The target is a nucleotidyltransferase domain-containing protein from Cyanophyceae.

Its sequence: MTSAAAPPIEQRLQRMAAVIRQRIPAAEVRLFGSRARGTAGPKSDIDLLITAPDAWLEGHHRFEVLNQLWDELAQADVSLDLLLYSQQECVERRHWRSHVIGRAYREGRLLDGAL

The starting minibinder: MSRAEFEARVLRIVEKRVRELAEDLGVPPSDVRITRVNEHLYVVEMGDRRITVTFEIVRSETNGRLGVSPIVLRDADGNVLHDIPYARV

The predicted pose of the binder on its target:
Amino acid sequence: MTSAAAPPIEQRLQRMAAVIRQRIPAAEVRLFGSRARGTAGPKSDIDLLITAPDAWLEGHHRFEVLNQLWDELAQADVSLDLLLYSQQECVERRHWRSHVIGRAYREGRLLDGAL
Amino acid sequence: MSRAEFEARVLRIVEKRVRELAEDLGVPPSDVRITRVNEHLYVVEMGDRRITVTFEIVRSETNGRLGVSPIVLRDADGNVLHDIPYARV
Repeated sequence: MTSAAAPPIEQRLQRMAAVIRQRIPAAEVRLFGSRARGTAGPKSDIDLLITAPDAWLEGHHRFEVLNQLWDELAQADVSLDLLLYSQQECVERRHWRSHVIGRAYREGRLLDGAL
Repeated sequence: MSRAEFEARVLRIVEKRVRELAEDLGVPPSDVRITRVNEHLYVVEMGDRRITVTFEIVRSETNGRLGVSPIVLRDADGNVLHDIPYARV
């Protein structure tokens, strides 16, 4: 059997992660929120935390990067929540109980996209 | 986009972040009240806590899309509890 055995939503998420990495080399993409917790319904948001290399972000404007990614990745059926942080911001906040970075590290999972 | 539509979208962003914070702090939704003070400031009553949510409005130079950056949630003492570098509206 082929890779088509993965659920359609998982294939969609992995394709999204691949697109993000093409635009932001070496980015990490974490799924978080209800889809990572396993409590999502069909209309639930797709919540992605993107960790970009510090050096890459120095040469780019975050709002413009996110704007372009949102346009490229927009989904007709569900809302997409893209959060872009630097590696340093993630290191500093990954253990915070009150921050979305901490939430993403606690409940989230990396989208491999290594294929 | 109209100002009313923009404000509604910003409120949905704020509500999502506030709900996440409330869940992380163990505060039930019935104990959360969000009040818009002005176009850059919301006040949130969350159990015994008072939280401010502040942001600036930004616009893309490339395509004119609006966003807010940064969104910062602070406790009554001014400590940052949560921040988002920015969100597209």

Every structure and binding outcome here came from computation, and none was measured.

## Variant 1: S60R

Variant S60R was annotated as affinity-lowering in the prediction. The binder's S60, on strand 4, had hydrogen-bonded to target E64. Arginine reached instead to target N67 and formed a salt bridge with D71, while binder E61, T62 and N63 lost their hydrogen bonds to that same target helix. One new charge pair probably could not repay the loss of the network.

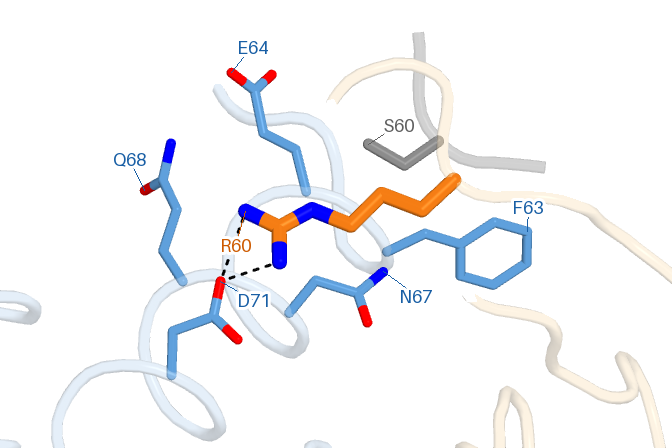
S60R beside target F63, E64, N67 and D71, with the old side chain gray, the new one orange and the target's residues blue. Throughout, dashed lines are the polar contacts of just the one model drawn; a bond that most other predictions lack is treated as absent in the text.

## Variant 2: E20W, T62V, P85S

It seemed that E20W, T62V and P85S together left predicted affinity lower. On binder helix 1, tryptophan kept the glutamate's contact with target R103 and added F32 and G33. But valine could not make the loop threonine's hydrogen bond to target E64, and serine gave up the proline's packing against target R62 and Y85. The binder also shifted, and the blame could not be assigned to any one edit.

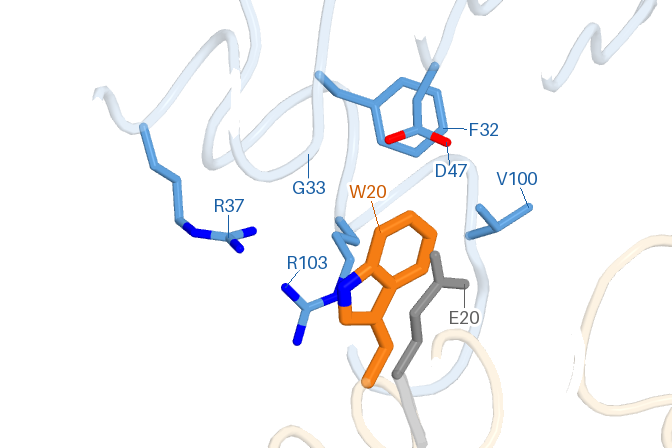
E20W with target F32, G33, V100 and R103.

## Variant 3: D24Q

According to the prediction, the D24Q variant bound the target far worse than the working design, which was still the starting sequence. The binder's D24, on helix 1, had formed salt bridges with target R103 and R106. With neutral glutamine there, the binder could not be placed reliably, suggesting that the negative charge helped anchor the helix.

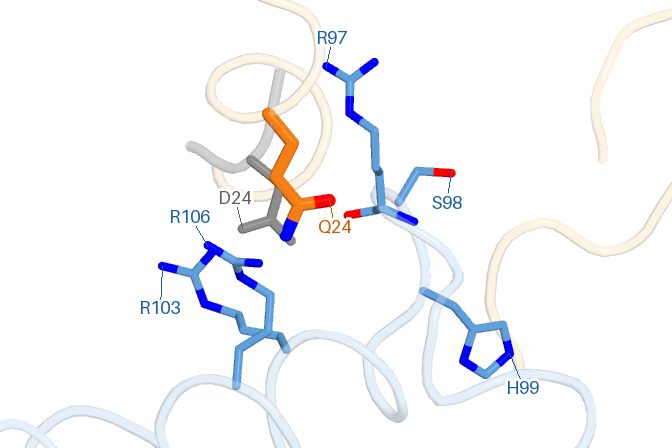
D24Q with target S98, R103 and R106.

## Variant 4: K16S, T62Y, Y86S

The variant carrying K16S, T62Y and Y86S was predicted to be a weaker binder than the working design. The serines gave up binder K16's salt bridges to target D45, D47 and D81, and binder Y86's packing against target F63 and L66. The new loop tyrosine did find target N67, Q68 and D71, but in a shifted complex that apparently fell short of compensating.

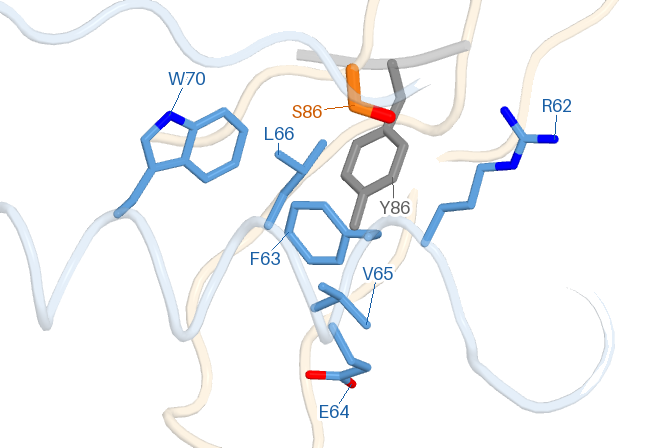
Y86S with target F63, L66 and W70.

## Variant 5: K16T

What about editing that lysine alone? Variant K16T was annotated as sharply lowering predicted affinity. From binder helix 1, lysine had put a positive charge among target D45, D47 and D81. Threonine is short and neutral, and no dependable arrangement of the complex emerged, plausibly because those aspartates had lost their partner.

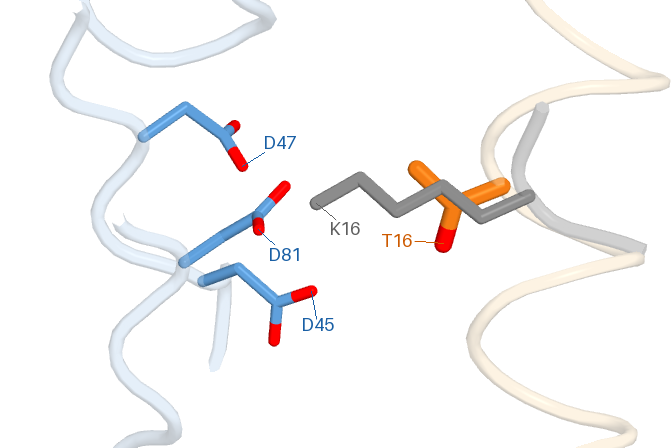
K16T with target D45, D47 and D81.

## Variant 6: R65S

R65S appeared to leave computed affinity lower. On binder strand 5, arginine had lain against target N67 and paired with D71. Serine hydrogen-bonded to N67 but could not replace the salt bridge. The binder also moved, losing backbone hydrogen bonds to target E64 and S98, so the cost may have spread beyond the edited site.

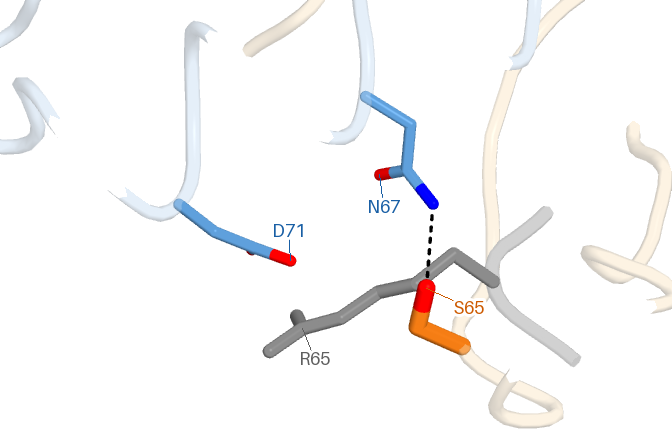
R65S with target N67 and D71.

## Variant 7: K16R

By the prediction, the K16R variant bound far worse than the working design. Notice that arginine kept the positive charge, yet the binder no longer had a convincing placement. Charge alone therefore seemed insufficient: the target's aspartate cluster may suit lysine's compact ammonium tip better than a broad guanidinium group.

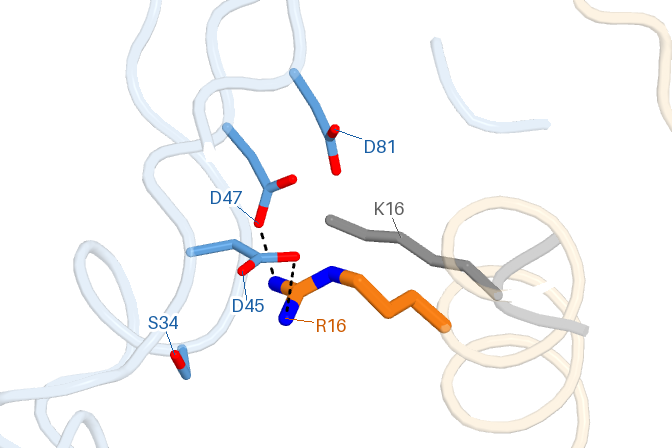
K16R with target S34, D45, D47 and D81.

## Variant 8: E20N

The E20N variant was modelled as a much weaker binder than the working design. The glutamate on binder helix 1 had rested against target R103. Asparagine did so too, and even added a backbone hydrogen bond. The contacts did not explain the drop, though losing a negative charge beside an arginine may have mattered.

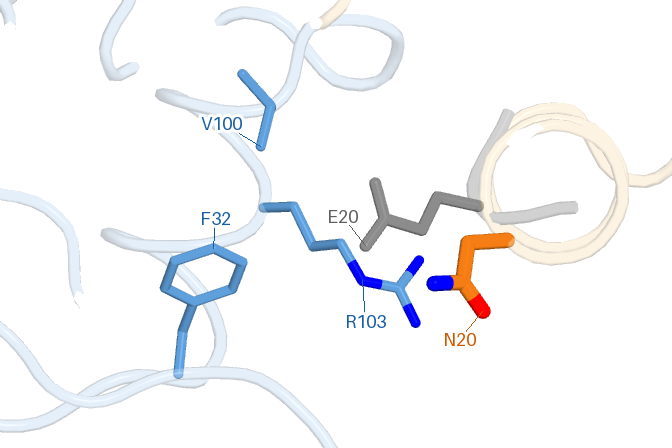
E20N with target F32, V100 and R103.

## Variant 9: K16N, R17H, S60R

The variant combining K16N, R17H and S60R was annotated as strongly affinity-lowering in the calculation. It removed both binder charges that had faced target D81, along with the serine that had bonded to target E64. The modelled complex was too uncertain to read new contacts from, but the result fitted the earlier losses at binder positions 16 and 60.

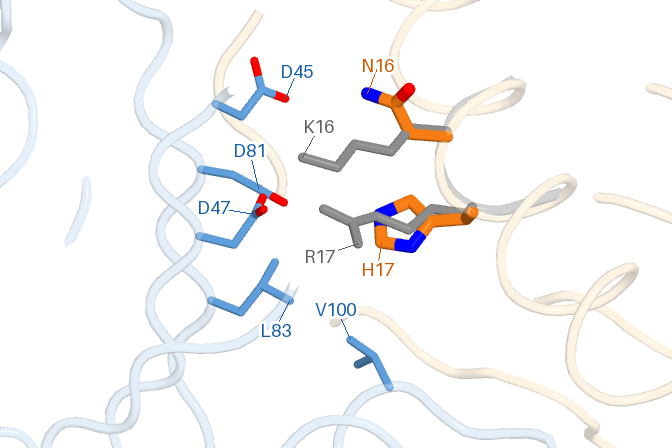
K16N and R17H, laid onto the earlier design's pose, with target D45, D47 and D81.

## Variant 10: E20W, D48G, I84T

It seemed that E20W, D48G and I84T left predicted affinity far higher, and all three were carried into the working design. Where binder E20 had touched only target R103, tryptophan spread across F32, L83, V100 and R103, with a backbone hydrogen bond to the last. Binder loop position 48 made no lasting target contact before or after. On strand 7, threonine gave up the isoleucine's packing on target L83, while binder P85 gained target L83 and L84.

Covering a largely hydrophobic patch with a broad ring was the likeliest explanation. Remember, though, that the edits came together, and that E20W had lost in different company in variant 2.

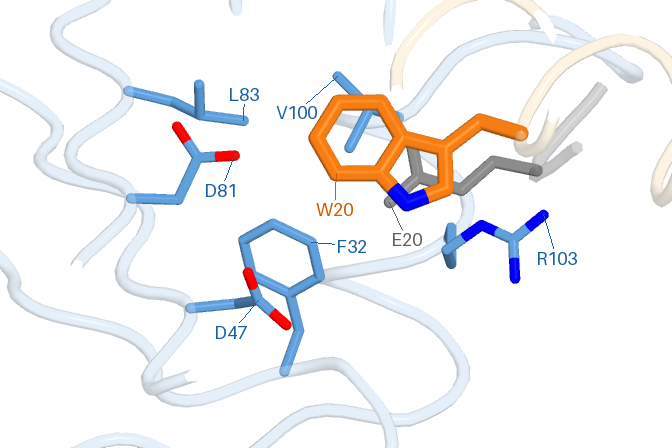
E20W with target F32, L83, V100 and R103.

## Variant 11: G67R

According to the prediction, the G67R variant bound far worse than the new working design. Glycine on binder strand 5 had only grazed target F63. Arginine reached target N67 and D71, but the binder shifted, separating its W20 from target L83, its V58 from F63 and its S60 from E64. As with S60R, a new salt bridge seemed to come at the expense of the existing fit.

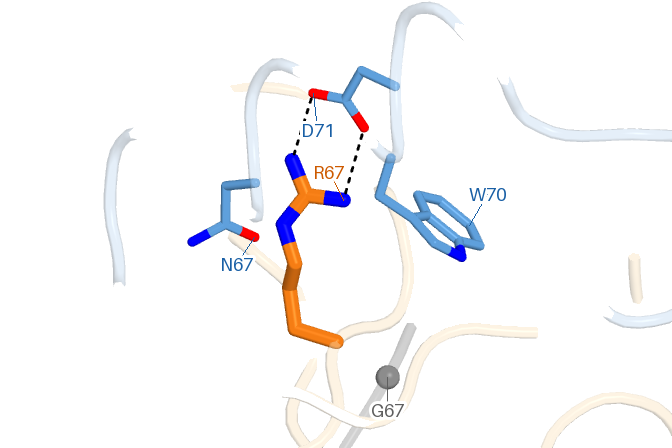
G67R, with the old binder laid onto the new pose, beside target N67, W70 and D71.

## Variant 12: W20Y, V58I, L66W

The variant with W20Y, V58I and L66W was predicted to be a far weaker binder than the working design. Tyrosine held on to target R103 but lost F32, L83 and V100. On the binder's strands, I58 still leaned on target F63, and W66 brushed it as lightly as leucine had. That made the smaller ring at position 20 the main suspect, although it was not tested alone.

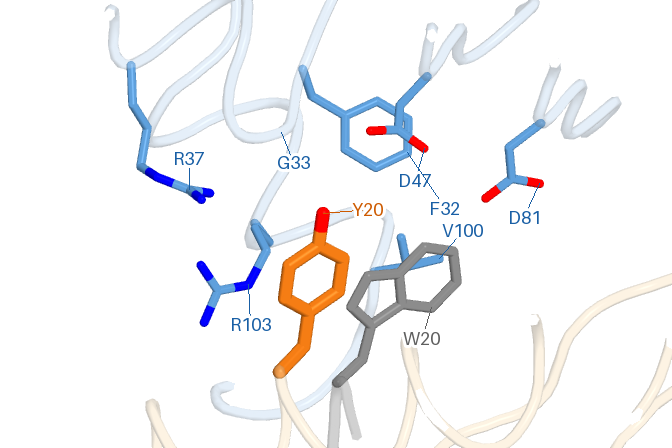
W20Y with target F32, V100 and R103.

## Variant 13: E23M, D24Q, L81Y

The combination of E23M, D24Q and L81Y was annotated as greatly lowering computed affinity. Both helix 1 acids lost their salt bridges to target R103; methionine turned to target R37, while glutamine touched R97, S98 and R103. On strand 7, tyrosine packed against target S98 in place of a backbone hydrogen bond, and binder D83 lost its backbone bonds to target Y85 and H99. Either set of losses could have contributed.

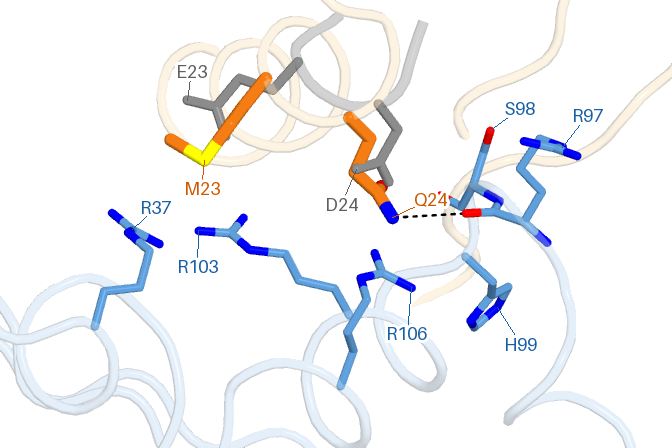
D24Q and E23M with target R37, R97, S98, R103 and R106.

## Variant 14: L73F

L73F appeared to leave predicted affinity higher, and it joined the working design. Neither leucine nor phenylalanine at this site on binder strand 6 stayed in contact with the target, so the interface offered no explanation. Better packing within the binder was possible, but only a guess.

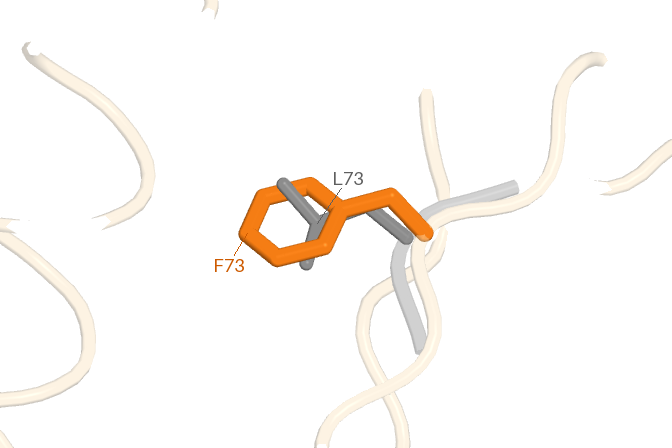
L73F, with no target residue near enough to draw.

## Variant 15: L81G

The prediction had the L81G variant binding worse than the working design. The leucine on binder strand 7 had made a backbone hydrogen bond to target S98. Glycine only skimmed S98 and H99, and binder L21 lost its contact with S98 too. Why would a side chain matter to a backbone bond? Glycine is flexible, and it may have loosened the strand.

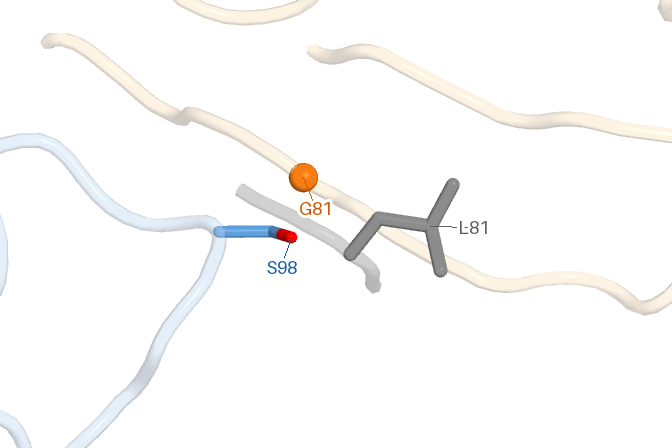
L81G with target S98.

## Variant 16: V58K

The V58K variant was computed to be a much weaker binder than the working design. On binder strand 4, lysine packed against target F63 as valine had. Some contacts appeared elsewhere, but binder L81 and D83 lost backbone hydrogen bonds to target S98 and H99. A long, charged side chain was probably a poor substitute for a compact, strand-favoring one beside an aromatic ring.

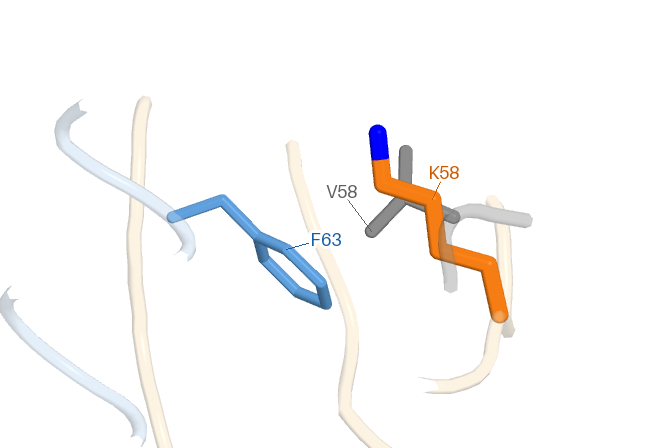
V58K with target F63.

## Variant 17: S60D

Variant S60D was annotated as roughly affinity-preserving in the prediction, and the working design kept its serine. Aspartate retained a hydrogen bond to target N67 but put a like charge beside E64, and the adjoining binder loop lost hydrogen bonds. Meanwhile binder R65 regained its salt bridge to target D71, and binder Y86 its packing on target L66. The gains and losses may simply have cancelled.

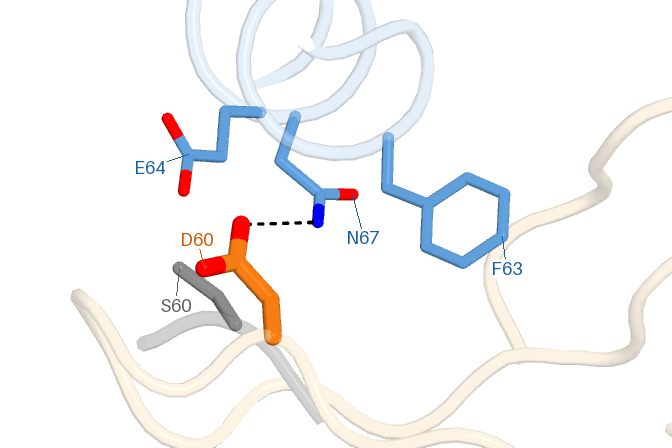
S60D with target F63, E64 and N67.

## Variant 18: W20L

It seemed that W20L left modelled affinity lower. Leucine still touched target R103 but lost F32, L83, V100 and the backbone hydrogen bond, and binder L21 and L81 let go of target S98. Here the tryptophan was replaced alone, which supported the idea that its broad ring offered something a smaller hydrophobic group could not.

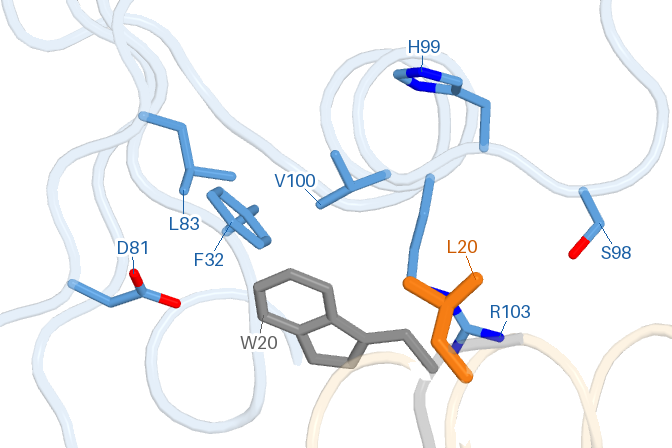
W20L with target F32, L83, V100 and R103.

## Variant 19: L66Y, T84L, R88W

According to the prediction, the variant with L66Y, T84L and R88W bound far worse than the working design. Binder positions 66 and 84 stayed at the fringe of the interface. On strand 7, R88 had packed against target F63, N67 and W70, hydrogen-bonded to N67 and paired with D71; tryptophan kept only F63. That was the most visible loss, though the other edits may have shared the cost.

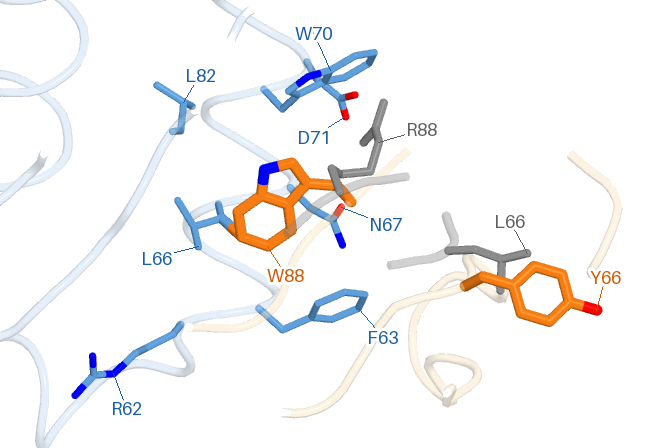
R88W and L66Y with target F63, N67, W70 and D71.

## What the predictions favored

The best design was variant 14, which carried E20W, D48G, L73F and I84T. It was predicted to bind far better than the start, with a confidently modelled interface.

Its sequence: MSRAEFEARVLRIVEKRVRWLAEDLGVPPSDVRITRVNEHLYVVEMGGRRITVTFEIVRSETNGRLGVSPIVFRDADGNVLHDTPYARV

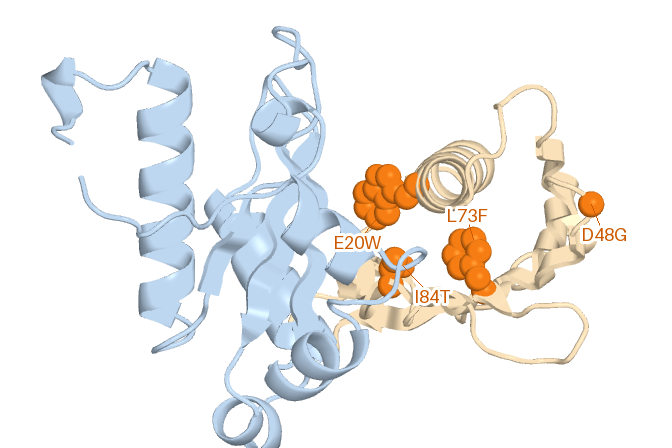
The final complex, with the target pale blue, the binder pale orange and the side chains that differ from the start as orange spheres.

So what did this target want? On binder helix 1, the predictions favored lysine at 16 facing target D45, D47 and D81, with binder R17 alongside. They favored tryptophan at 20 over target F32, L83, V100 and R103, and aspartate at 24 against target R103 and R106, accompanied by binder E23.

Along the target helix running through F63 and D71, they favored a compact hydrophobic residue at binder position 58, a small polar one at 60, glycine at 67 and, with less direct support for the second, arginines at 65 and 88. On strand 7, the preferred design kept the backbone bonds from binder L81 and D83 to target S98, Y85 and H99, and the packing of binder P85 and Y86. Phenylalanine at 73 helped without steadily touching the target.

The predictions argued against replacing binder K16, even with arginine, and against neutralizing D24, shrinking W20, or putting lysine at 58 or glycine at 81. They also disfavored new arginines at 60 or 67, which reached target D71 while established contacts fell away.